Minibinder variants against a Streptomyces barstar domain protein

A tryptophan near the N terminus is the only aromatic residue of the binding site on this target, a barstar (barnase inhibitor) domain-containing protein from Streptomyces. It lies where a polar tail leads into a surface of strands and helices.

Target sequence: MTRTTDWIRPLAEAPAAAKEVSGARSRTRQDLFTEWSAALGFPGHFGRNWDAFTDCLRDIAPTAVVVRDAGALLADAPQLELAVLLDVLAEAAGDDSAAPRLLLFLDDTPDRLAALNARLTKDS

Starting binder, 83 residues: NNNPLGKGDPGTRRRNRAQLRKFRRQKEDLKREYKRLMRQLKAAIKAGDAAATYKTIRLIAIVLIQMIVLLRIVKKFLEAMAQ

Predicted starting complex, target first:
């Protein structure tokens, strides 16, 4: 059960039906688009840019995503890109506090999750 | 009007105030959860419970990420209101 403010949840709460993506296969923007479009079933004509990614997320059915190796997300991309990803995912989760359209579950070691947070803080 | 709650009609300003109150509640919920997890961490360390310690550190890391994401959402909302 998600609260209105926390569509990012601990891994233990992930439903069995959650889609899985690999952070290790999402180290660049284009790798992320390949990995996530396959996992989330984006159409084959997906334009492979952030605007197209946002549009596709808006169009799919409500979903839950587990990110394995979450610390690797966009680790080989310009630092701003991680913040852009999370902004896009926050938009996809929506404003409906009772039923977020996207739930995100981050899987990695404590150290790597802390490093991910530091990358977001430096960008803000 | 340079009111940070937004420009325009009273209805828009009321919706903006309601959204800001929601963000404030979310922030307070995260602060409360952070404090609870810090107490849980201290207890696990004192008990020498390595598994509980590791699990609790992971949960704290998630709460910290949630806090940063919330701050970014609030920042974007305030910027949009100023447009």
């Amino acid at each position: 059960m998600t609260r209105t403010t926390d569509w990012i949840r601990p891994l233990a709460e992930a439903p069995a039906a959650a889609k899985e993506v690999s952070g290790a296969r999402s180290r660049t923007r284009q790798d992320l688009f390949t990995e996530w479009s396959a996992a989330l079933g984006f159409p084959g004509h997906f334009g492979r840019n952030w605007d197209a990614f946002t549009d596709c997320l808006r169009d799919i059915a409500p979903t839950a995503v587990v990110v394995r190796d979450a610390g690797a997300l966009l680790a080989d991309a310009p630092q701003l890109e991680l913040a852009v990803l999370l902004d896009v995912l926050a938009e996809a989760a929506g404003d409906d506090s009772a039923a977020p359209r996207l739930l995100l579950f981050l899987d990695d070691t404590p150290d790597r999750l802390a490093a991910l947070n530091a990358r977001l803080t430096k960008d803000s | 009007n340079n009111n940070p709650l937004g420009k325009g009609d009273p209805g828009t300003r009321r919706r903006n105030r309601a959204q800001l109150r929601k963000f404030r509640r979310q922030k307070e919920d995260l602060k409360r959860e952070y404090k609870r997890l810090m107490r849980q961490l201290k207890a696990a360390i004192k008990a020498g419970d390595a598994a509980a310690t590791y699990k609790t550190i992971r949960l704290i890391a998630i709460v910290l990420i949630q806090m940063i994401v919330l701050l970014r959402i609030v920042k974007k909302f305030l910027e949009a209101m100023a447009q």

All structures and binding outcomes described here are computed, with none measured in a laboratory.

The starting binder uses mainly helix 2, laying I62, I65 and V69 against a patch formed by target I8 and L106. On either side, binder R58 and R72 form salt bridges with target D107 and D87, while helix 1 reaches target T4. Every mutation is in the binder, and each variant is made from and compared with the running best, initially the starting design.

1. What does Q66->M, in helix 2, do to binding? Prediction: The variant is predicted to bind far worse and is dropped. Binder Q66 rests against target I8 and hydrogen bonds to its backbone, whereas with methionine the binder cannot be placed reliably. A polar side chain probably suits this exposed stretch of backbone better than a greasy one.

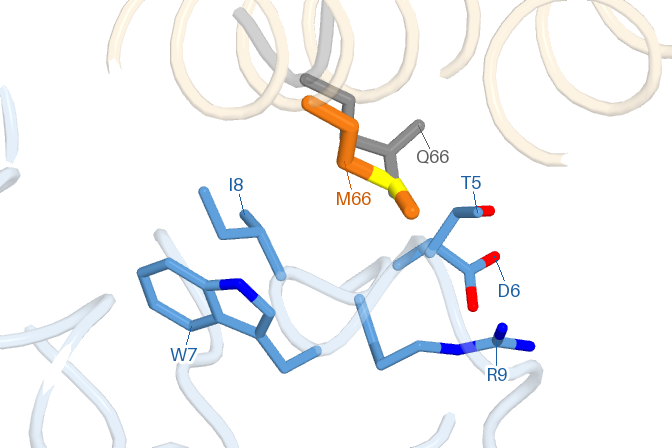
Q66->M is laid onto the earlier pose near target T5, W7 and I8, with the old side chain gray, the new one orange and target residues blue. Each close-up shows one of several predicted models, with close polar atoms joined by dashes; some don't hold up in repeat predictions, and the text doesn't count them.

2. How does Q26->D, in helix 1, fare? Prediction: The modelled interface improves greatly, making this the running best. Glutamine simply leans on target T4, while aspartate hydrogen bonds to both its side chain and backbone and lies against target R3. Binder K22, L30 and I62 also gain contacts with target T2, R3 and P10, respectively. The short, acidic acceptor plausibly helps hold the target's tail in place.

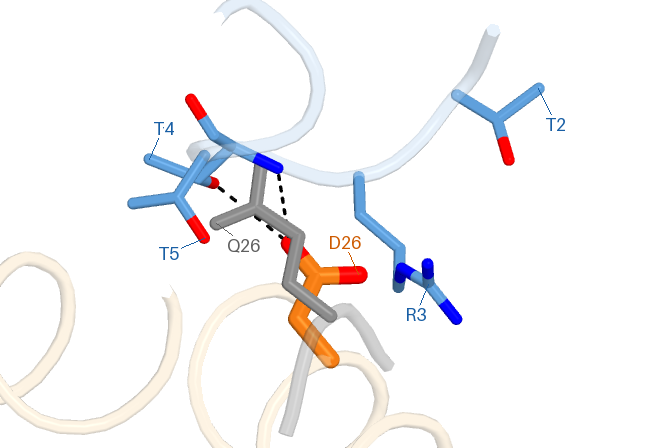
Q26->D is shown with target T2, R3, T4 and T5.

3. What follows from L30->M/K76->E, one mutation in each helix? Prediction: The modelled interface deteriorates sharply, so neither is kept. Binder residue 30 shifts from target R3 to T5, and E76 puts a negative charge beside target D87, where lysine had rested. Binder D26 loses a hydrogen bond to target T4, and contacts with target P10 and A90 are also lost. A disturbed tail may contribute, but this variant cannot apportion the blame.

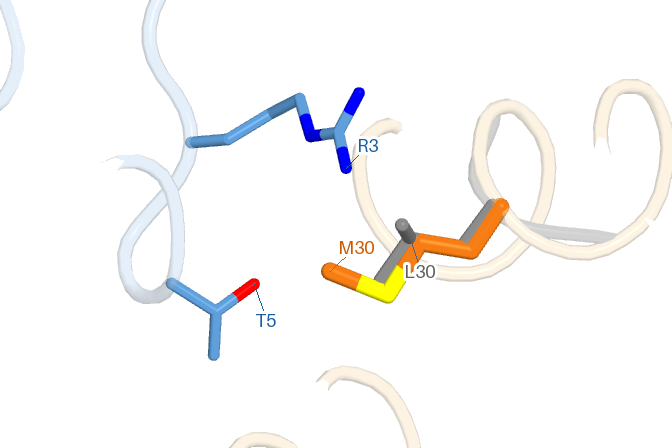
L30->M is shown with target R3 and T5.

4. What happens with R58->I in helix 2? Prediction: This variant is expected to bind worse and is set aside. Arginine forms a salt bridge with target D107 and touches target P110 and L113, of which isoleucine keeps only P110. These losses seem to go uncompensated here, despite a new hydrogen bond from binder K22 to target T4.

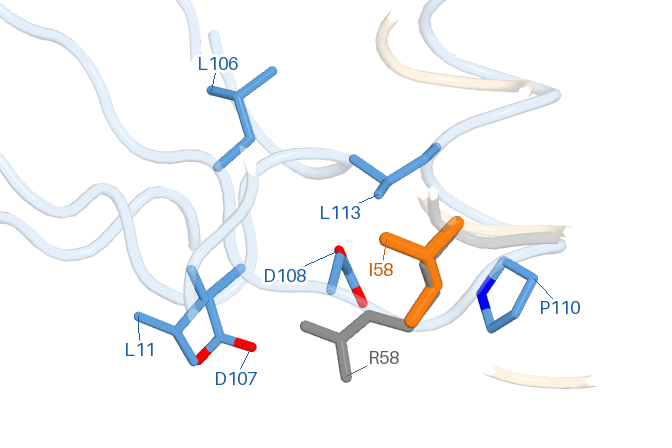
R58->I appears among target residues including D107, P110 and L113.

5. And R58->T/I68->T, both in helix 2? Prediction: The pair is predicted to bind better and joins D26 in the running best. Binder T58 gives up the salt bridge to target D107 and only grazes P110 and L113. Binder T68 keeps isoleucine's contacts with target L120 and T121 and adds a hydrogen bond to target N117, while binder I65 trades target L120 for L113. The new hydroxyl bond is a plausible source of the gain, though neither mutation is tested alone.

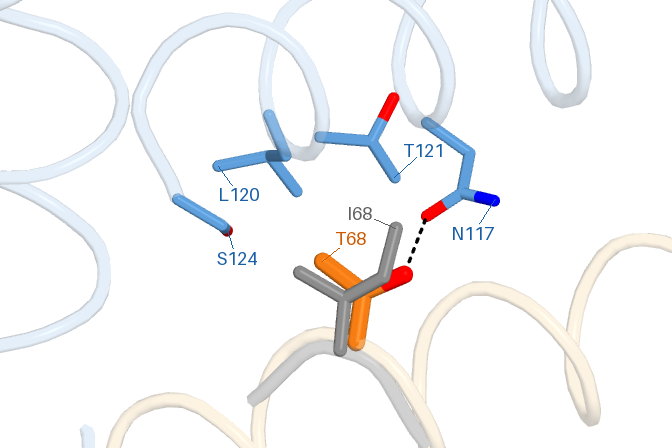
I68->T is shown with target N117, L120, T121 and S124.

6. Does I57->K, early in helix 2, alter binding? Prediction: Modelled binding stays about the same, and I57 is retained. Lysine meets target P110 as isoleucine does, presumably through its hydrocarbon stem. Binder I65 and R72 lose touch with target L113 and A83, respectively, at no evident cost.

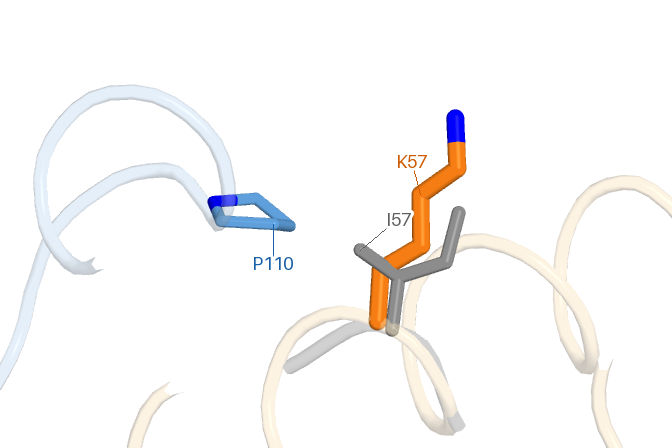
I57->K is shown beside target P110.

7. What comes of lengthening an acid in helix 1 with D29->E? Prediction: The modelled interface is about as good as before, so D29 stays. Aspartate lies against target R3, which glutamate hardly reaches. The charge is preserved, and close contact here appears to matter little.

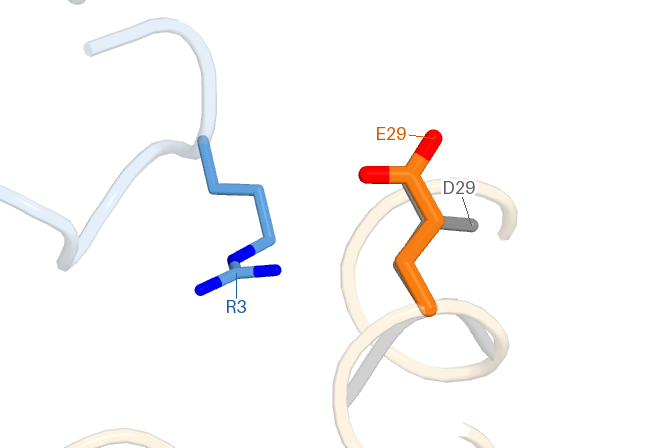
D29->E is shown beside target R3.

8. How does the binder respond to F23->E/I65->E, a glutamate in each helix? Prediction: It is predicted to bind far worse, and both mutations are discarded. Binder F23 only brushes target T4, but I65 nestles among target I8, L106, L113 and N117. The variant has no dependable docked arrangement. Burying a charge in that largely nonpolar pocket is the likely cause, although a contribution from position 23 cannot be excluded.

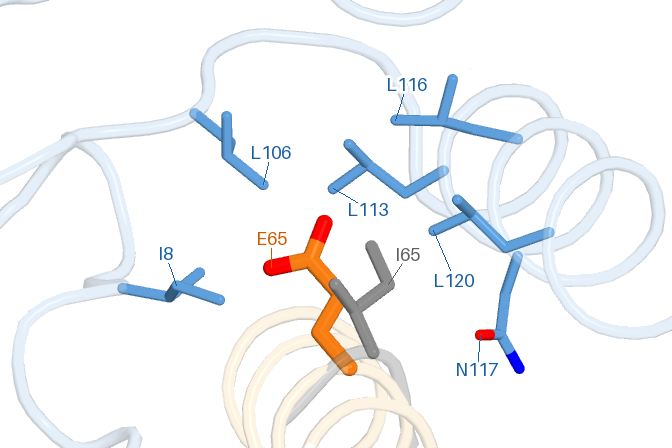
I65->E is laid onto the earlier pose among target residues including I8, L106, L113 and N117.

9. What is the effect of V63->T in helix 2? Prediction: Computed binding is essentially unchanged, and the running best stands. Neither valine nor the similarly shaped threonine keeps a contact with the target, which probably explains the indifference to an added hydroxyl.

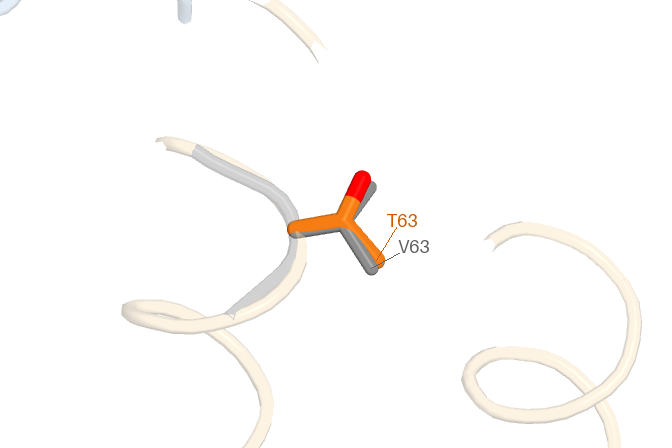
V63->T is shown with no target residue close enough to draw.

10. Where does R25->E/L59->Y, spanning both helices, leave the design? Prediction: The modelled interface holds level, and the pair is not adopted. Binder R25 skims target M1, while E25 has no lasting partner. Tyrosine at binder position 59 covers target P10 as leucine does, suggesting that either an aromatic or an aliphatic surface suits the proline ring.

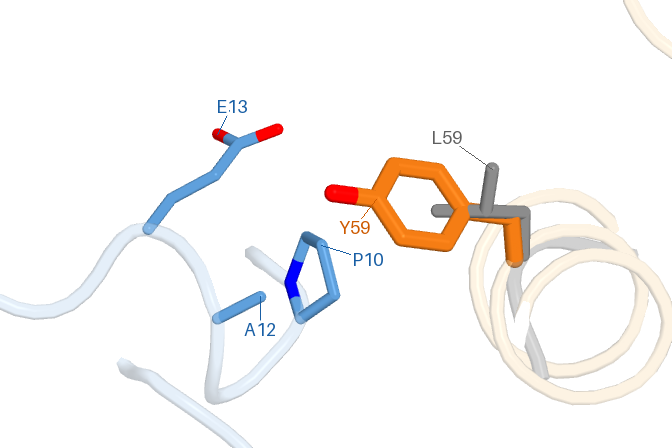
L59->Y is shown with target P10, A12 and E13.

11. What if helix 1 gains a tyrosine and helix 2 gives one up, in L30->Y/Y54->G? Prediction: The variant is expected to bind about equally well and is not carried forward. Binder Y30 keeps leucine's contact with target R3 and adds hydrogen bonds to the side chains and backbone of target T5 and D6. Binder E33 gains a salt bridge to target R3, but G54 loses most of tyrosine's contact with target P110. The effects may cancel, or both may be small.

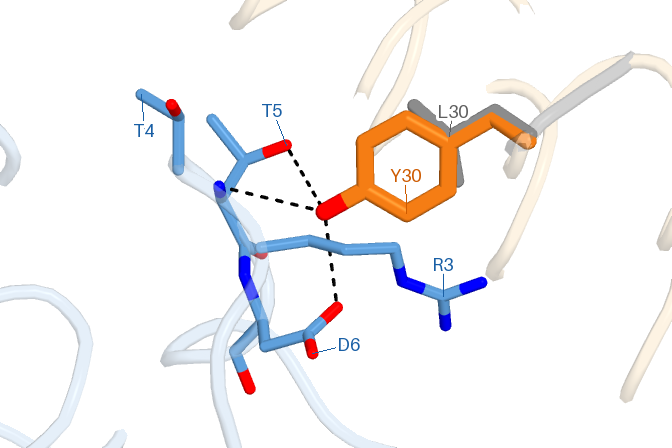
L30->Y is shown with target R3, T4, T5 and D6.

12. Does the isomer swap I73->L, late in helix 2, matter? Prediction: Little changes in modelled binding, so I73 remains. Isoleucine touches target T4 and A90, and leucine only A90. The contact with the tail seems dispensable at this position.

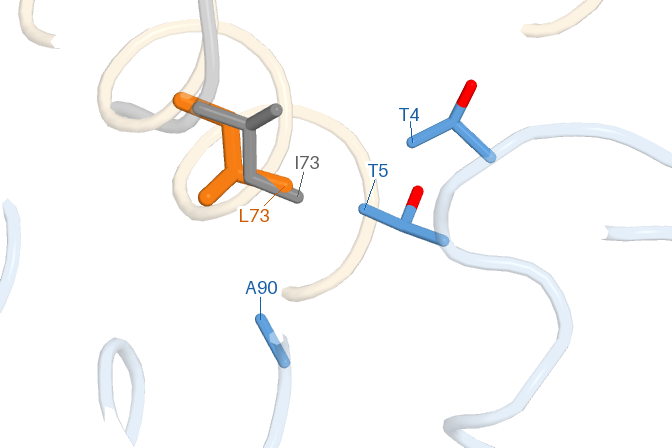
I73->L is shown with target T4, T5 and A90.

13. What about R14->K/A18->K in helix 1? Prediction: The modelled interface neither improves nor deteriorates, and the running best is unchanged. Neither position has a persistent target contact before or after, so the extra positive charge presumably finds no partner.

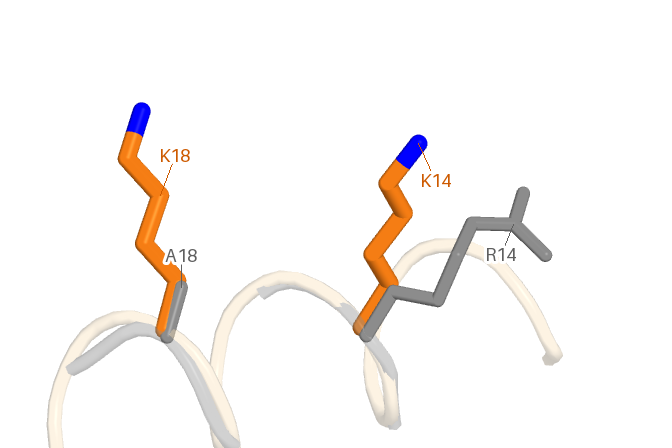
R14->K/A18->K is shown with no target residue near enough to draw.

14. How does an aromatic ring in helix 2 fare, with I57->F? Prediction: Binding is predicted to be much the same, and the mutation is left behind. Phenylalanine takes over isoleucine's contact with target P110, and its larger surface apparently adds nothing useful.

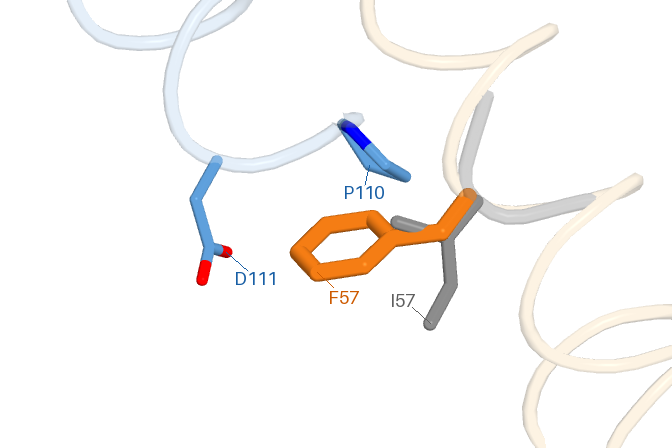
I57->F is shown with target P110 and D111.

15. What do the positive charges of I57->K/Q66->R do in helix 2? Prediction: The variant roughly matches the running best in computed binding and does not replace it. Binder K57 still meets target P110. Binder R66 keeps glutamine's contacts with target T5 and I8, including a main-chain hydrogen bond to T5, but loses the bond to the I8 backbone. Target R3 gains a salt bridge with binder D29 and parts from binder L30. The I8 bond thus appears dispensable here, and polarity may be what separates arginine from methionine.

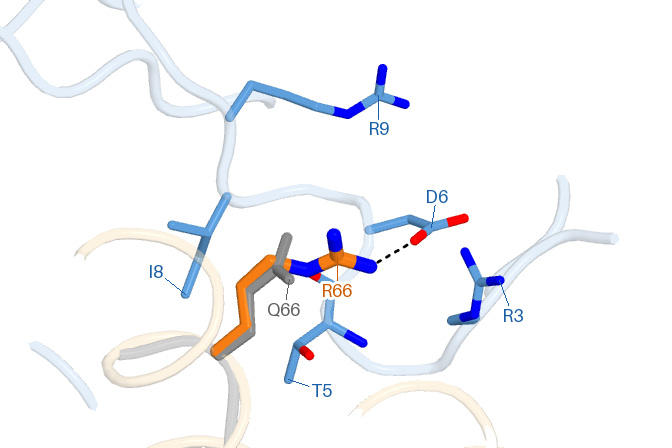
Q66->R appears with target residues including R3, T5 and I8.

16. What results from L30->Y/R72->L, across the two helices? Prediction: The modelled interface is on a par with the running best, and neither mutation is kept. Binder Y30 again stays against target R3 and adds hydrogen bonds to target T5 and D6, while binder E33 pairs with R3. Binder L72 retains arginine's contact with target A83 but cannot form its salt bridge to D87. Tyrosine is never tested alone, so its own value remains uncertain.

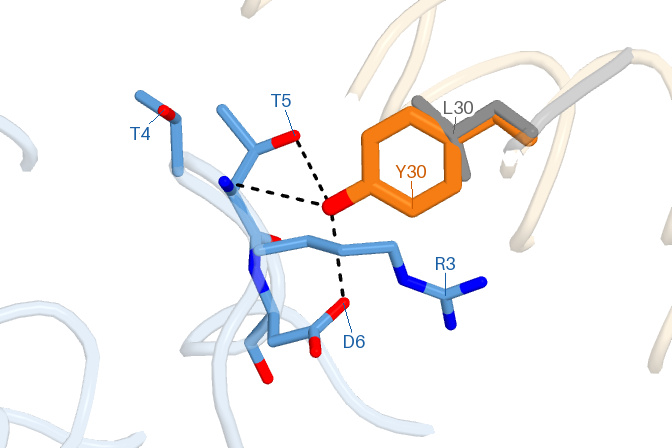
L30->Y is drawn alongside target R3, T4, T5 and D6.

17. Does A52->L, near the start of helix 2, make a difference? Prediction: No appreciable change in binding is expected, and A52 stays. Neither side chain engages the target consistently, so the added bulk probably lies outside the interface.

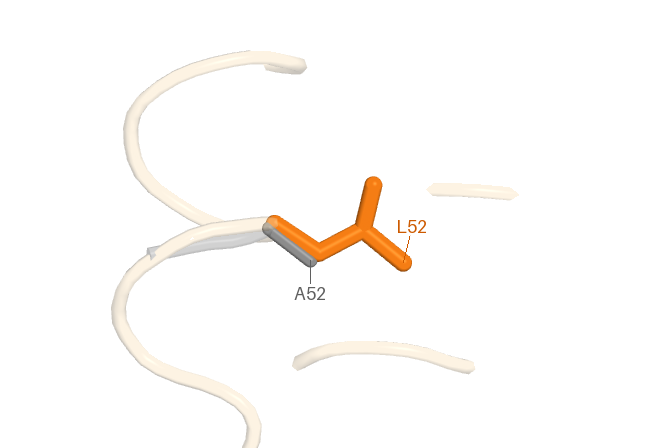
A52->L is shown with no target residue within drawing distance.

18. How does K31->E/I57->K, changing a charge in each helix, turn out? Prediction: Predicted binding is about level, leaving the running best in place. Binder position 31 has no stable target partner with either charge, and K57 preserves the contact with target P110. Binder I65 loses target L113, and binder K76 loses its salt bridge to target D87, apparently without much consequence.

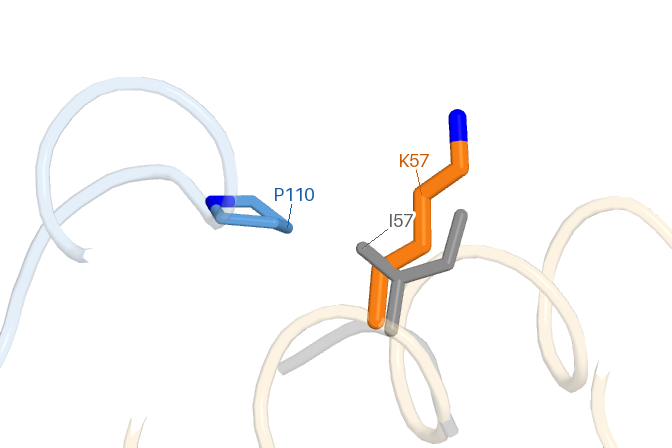
I57->K is drawn next to target P110.

19. What does the charge reversal K76->E, late in helix 2, do alone? Prediction: The modelled interface fares about the same, and K76 is retained. Lysine's salt bridge with target D87 gives way to neighbouring negative charges, so the contacts do not explain the tolerance. This points to L30->M, or the combination, as the trouble in variant 3, although the running best has changed since then.

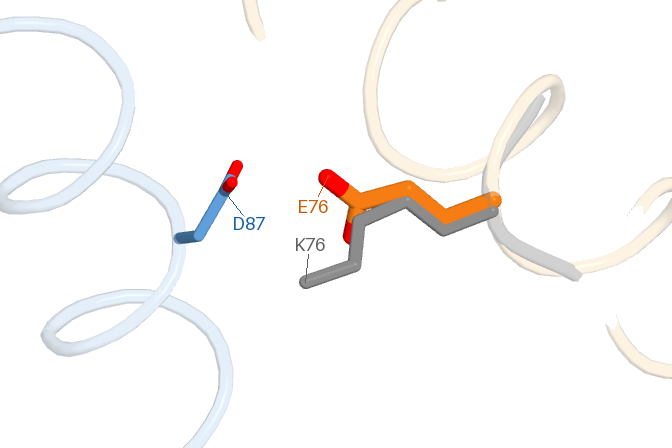
K76->E is shown beside target D87.

The best design overall is variant 5, which carries Q26->D/R58->T/I68->T and is predicted to bind far better than the start, with a confidently modelled interface.

Final sequence: NNNPLGKGDPGTRRRNRAQLRKFRRDKEDLKREYKRLMRQLKAAIKAGDAAATYKTITLIAIVLIQMTVLLRIVKKFLEAMAQ

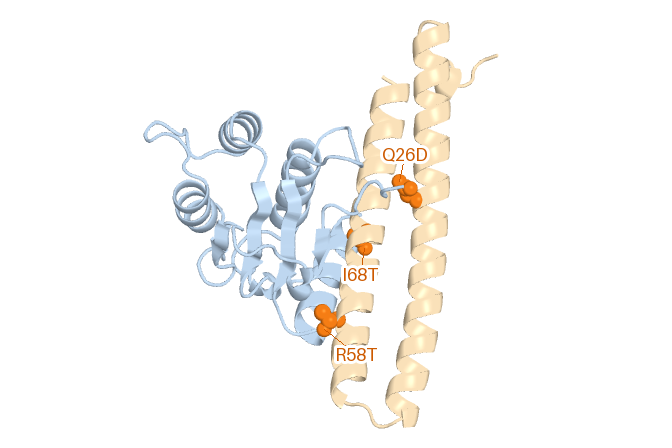
The whole final complex is shown with the target pale blue, the binder pale orange and the side chains that differ from the start as orange spheres.

What does this target want from a binder? The predictions favor a helix with a nonpolar centre, where binder I62, I65 and V69 cover target I8, L86, L106 and L113. Around it they favor polar side chains: aspartate at binder position 26 for target R3 and T4, and glutamine at 66 beside target T5 and I8, with arginine tolerated there. Threonine at binder position 68 hydrogen bonds to target N117 and is favored together with threonine at 58.

The edges are more forgiving in the models. Binder position 57 accepts isoleucine, lysine or phenylalanine against target P110, and the salt bridges to target D87 appear individually expendable. The predictions argue against methionine at 66, isoleucine in place of arginine at 58, the pair L30->M/K76->E, and the pair F23->E/I65->E, whose likely flaw is a charge in the nonpolar centre.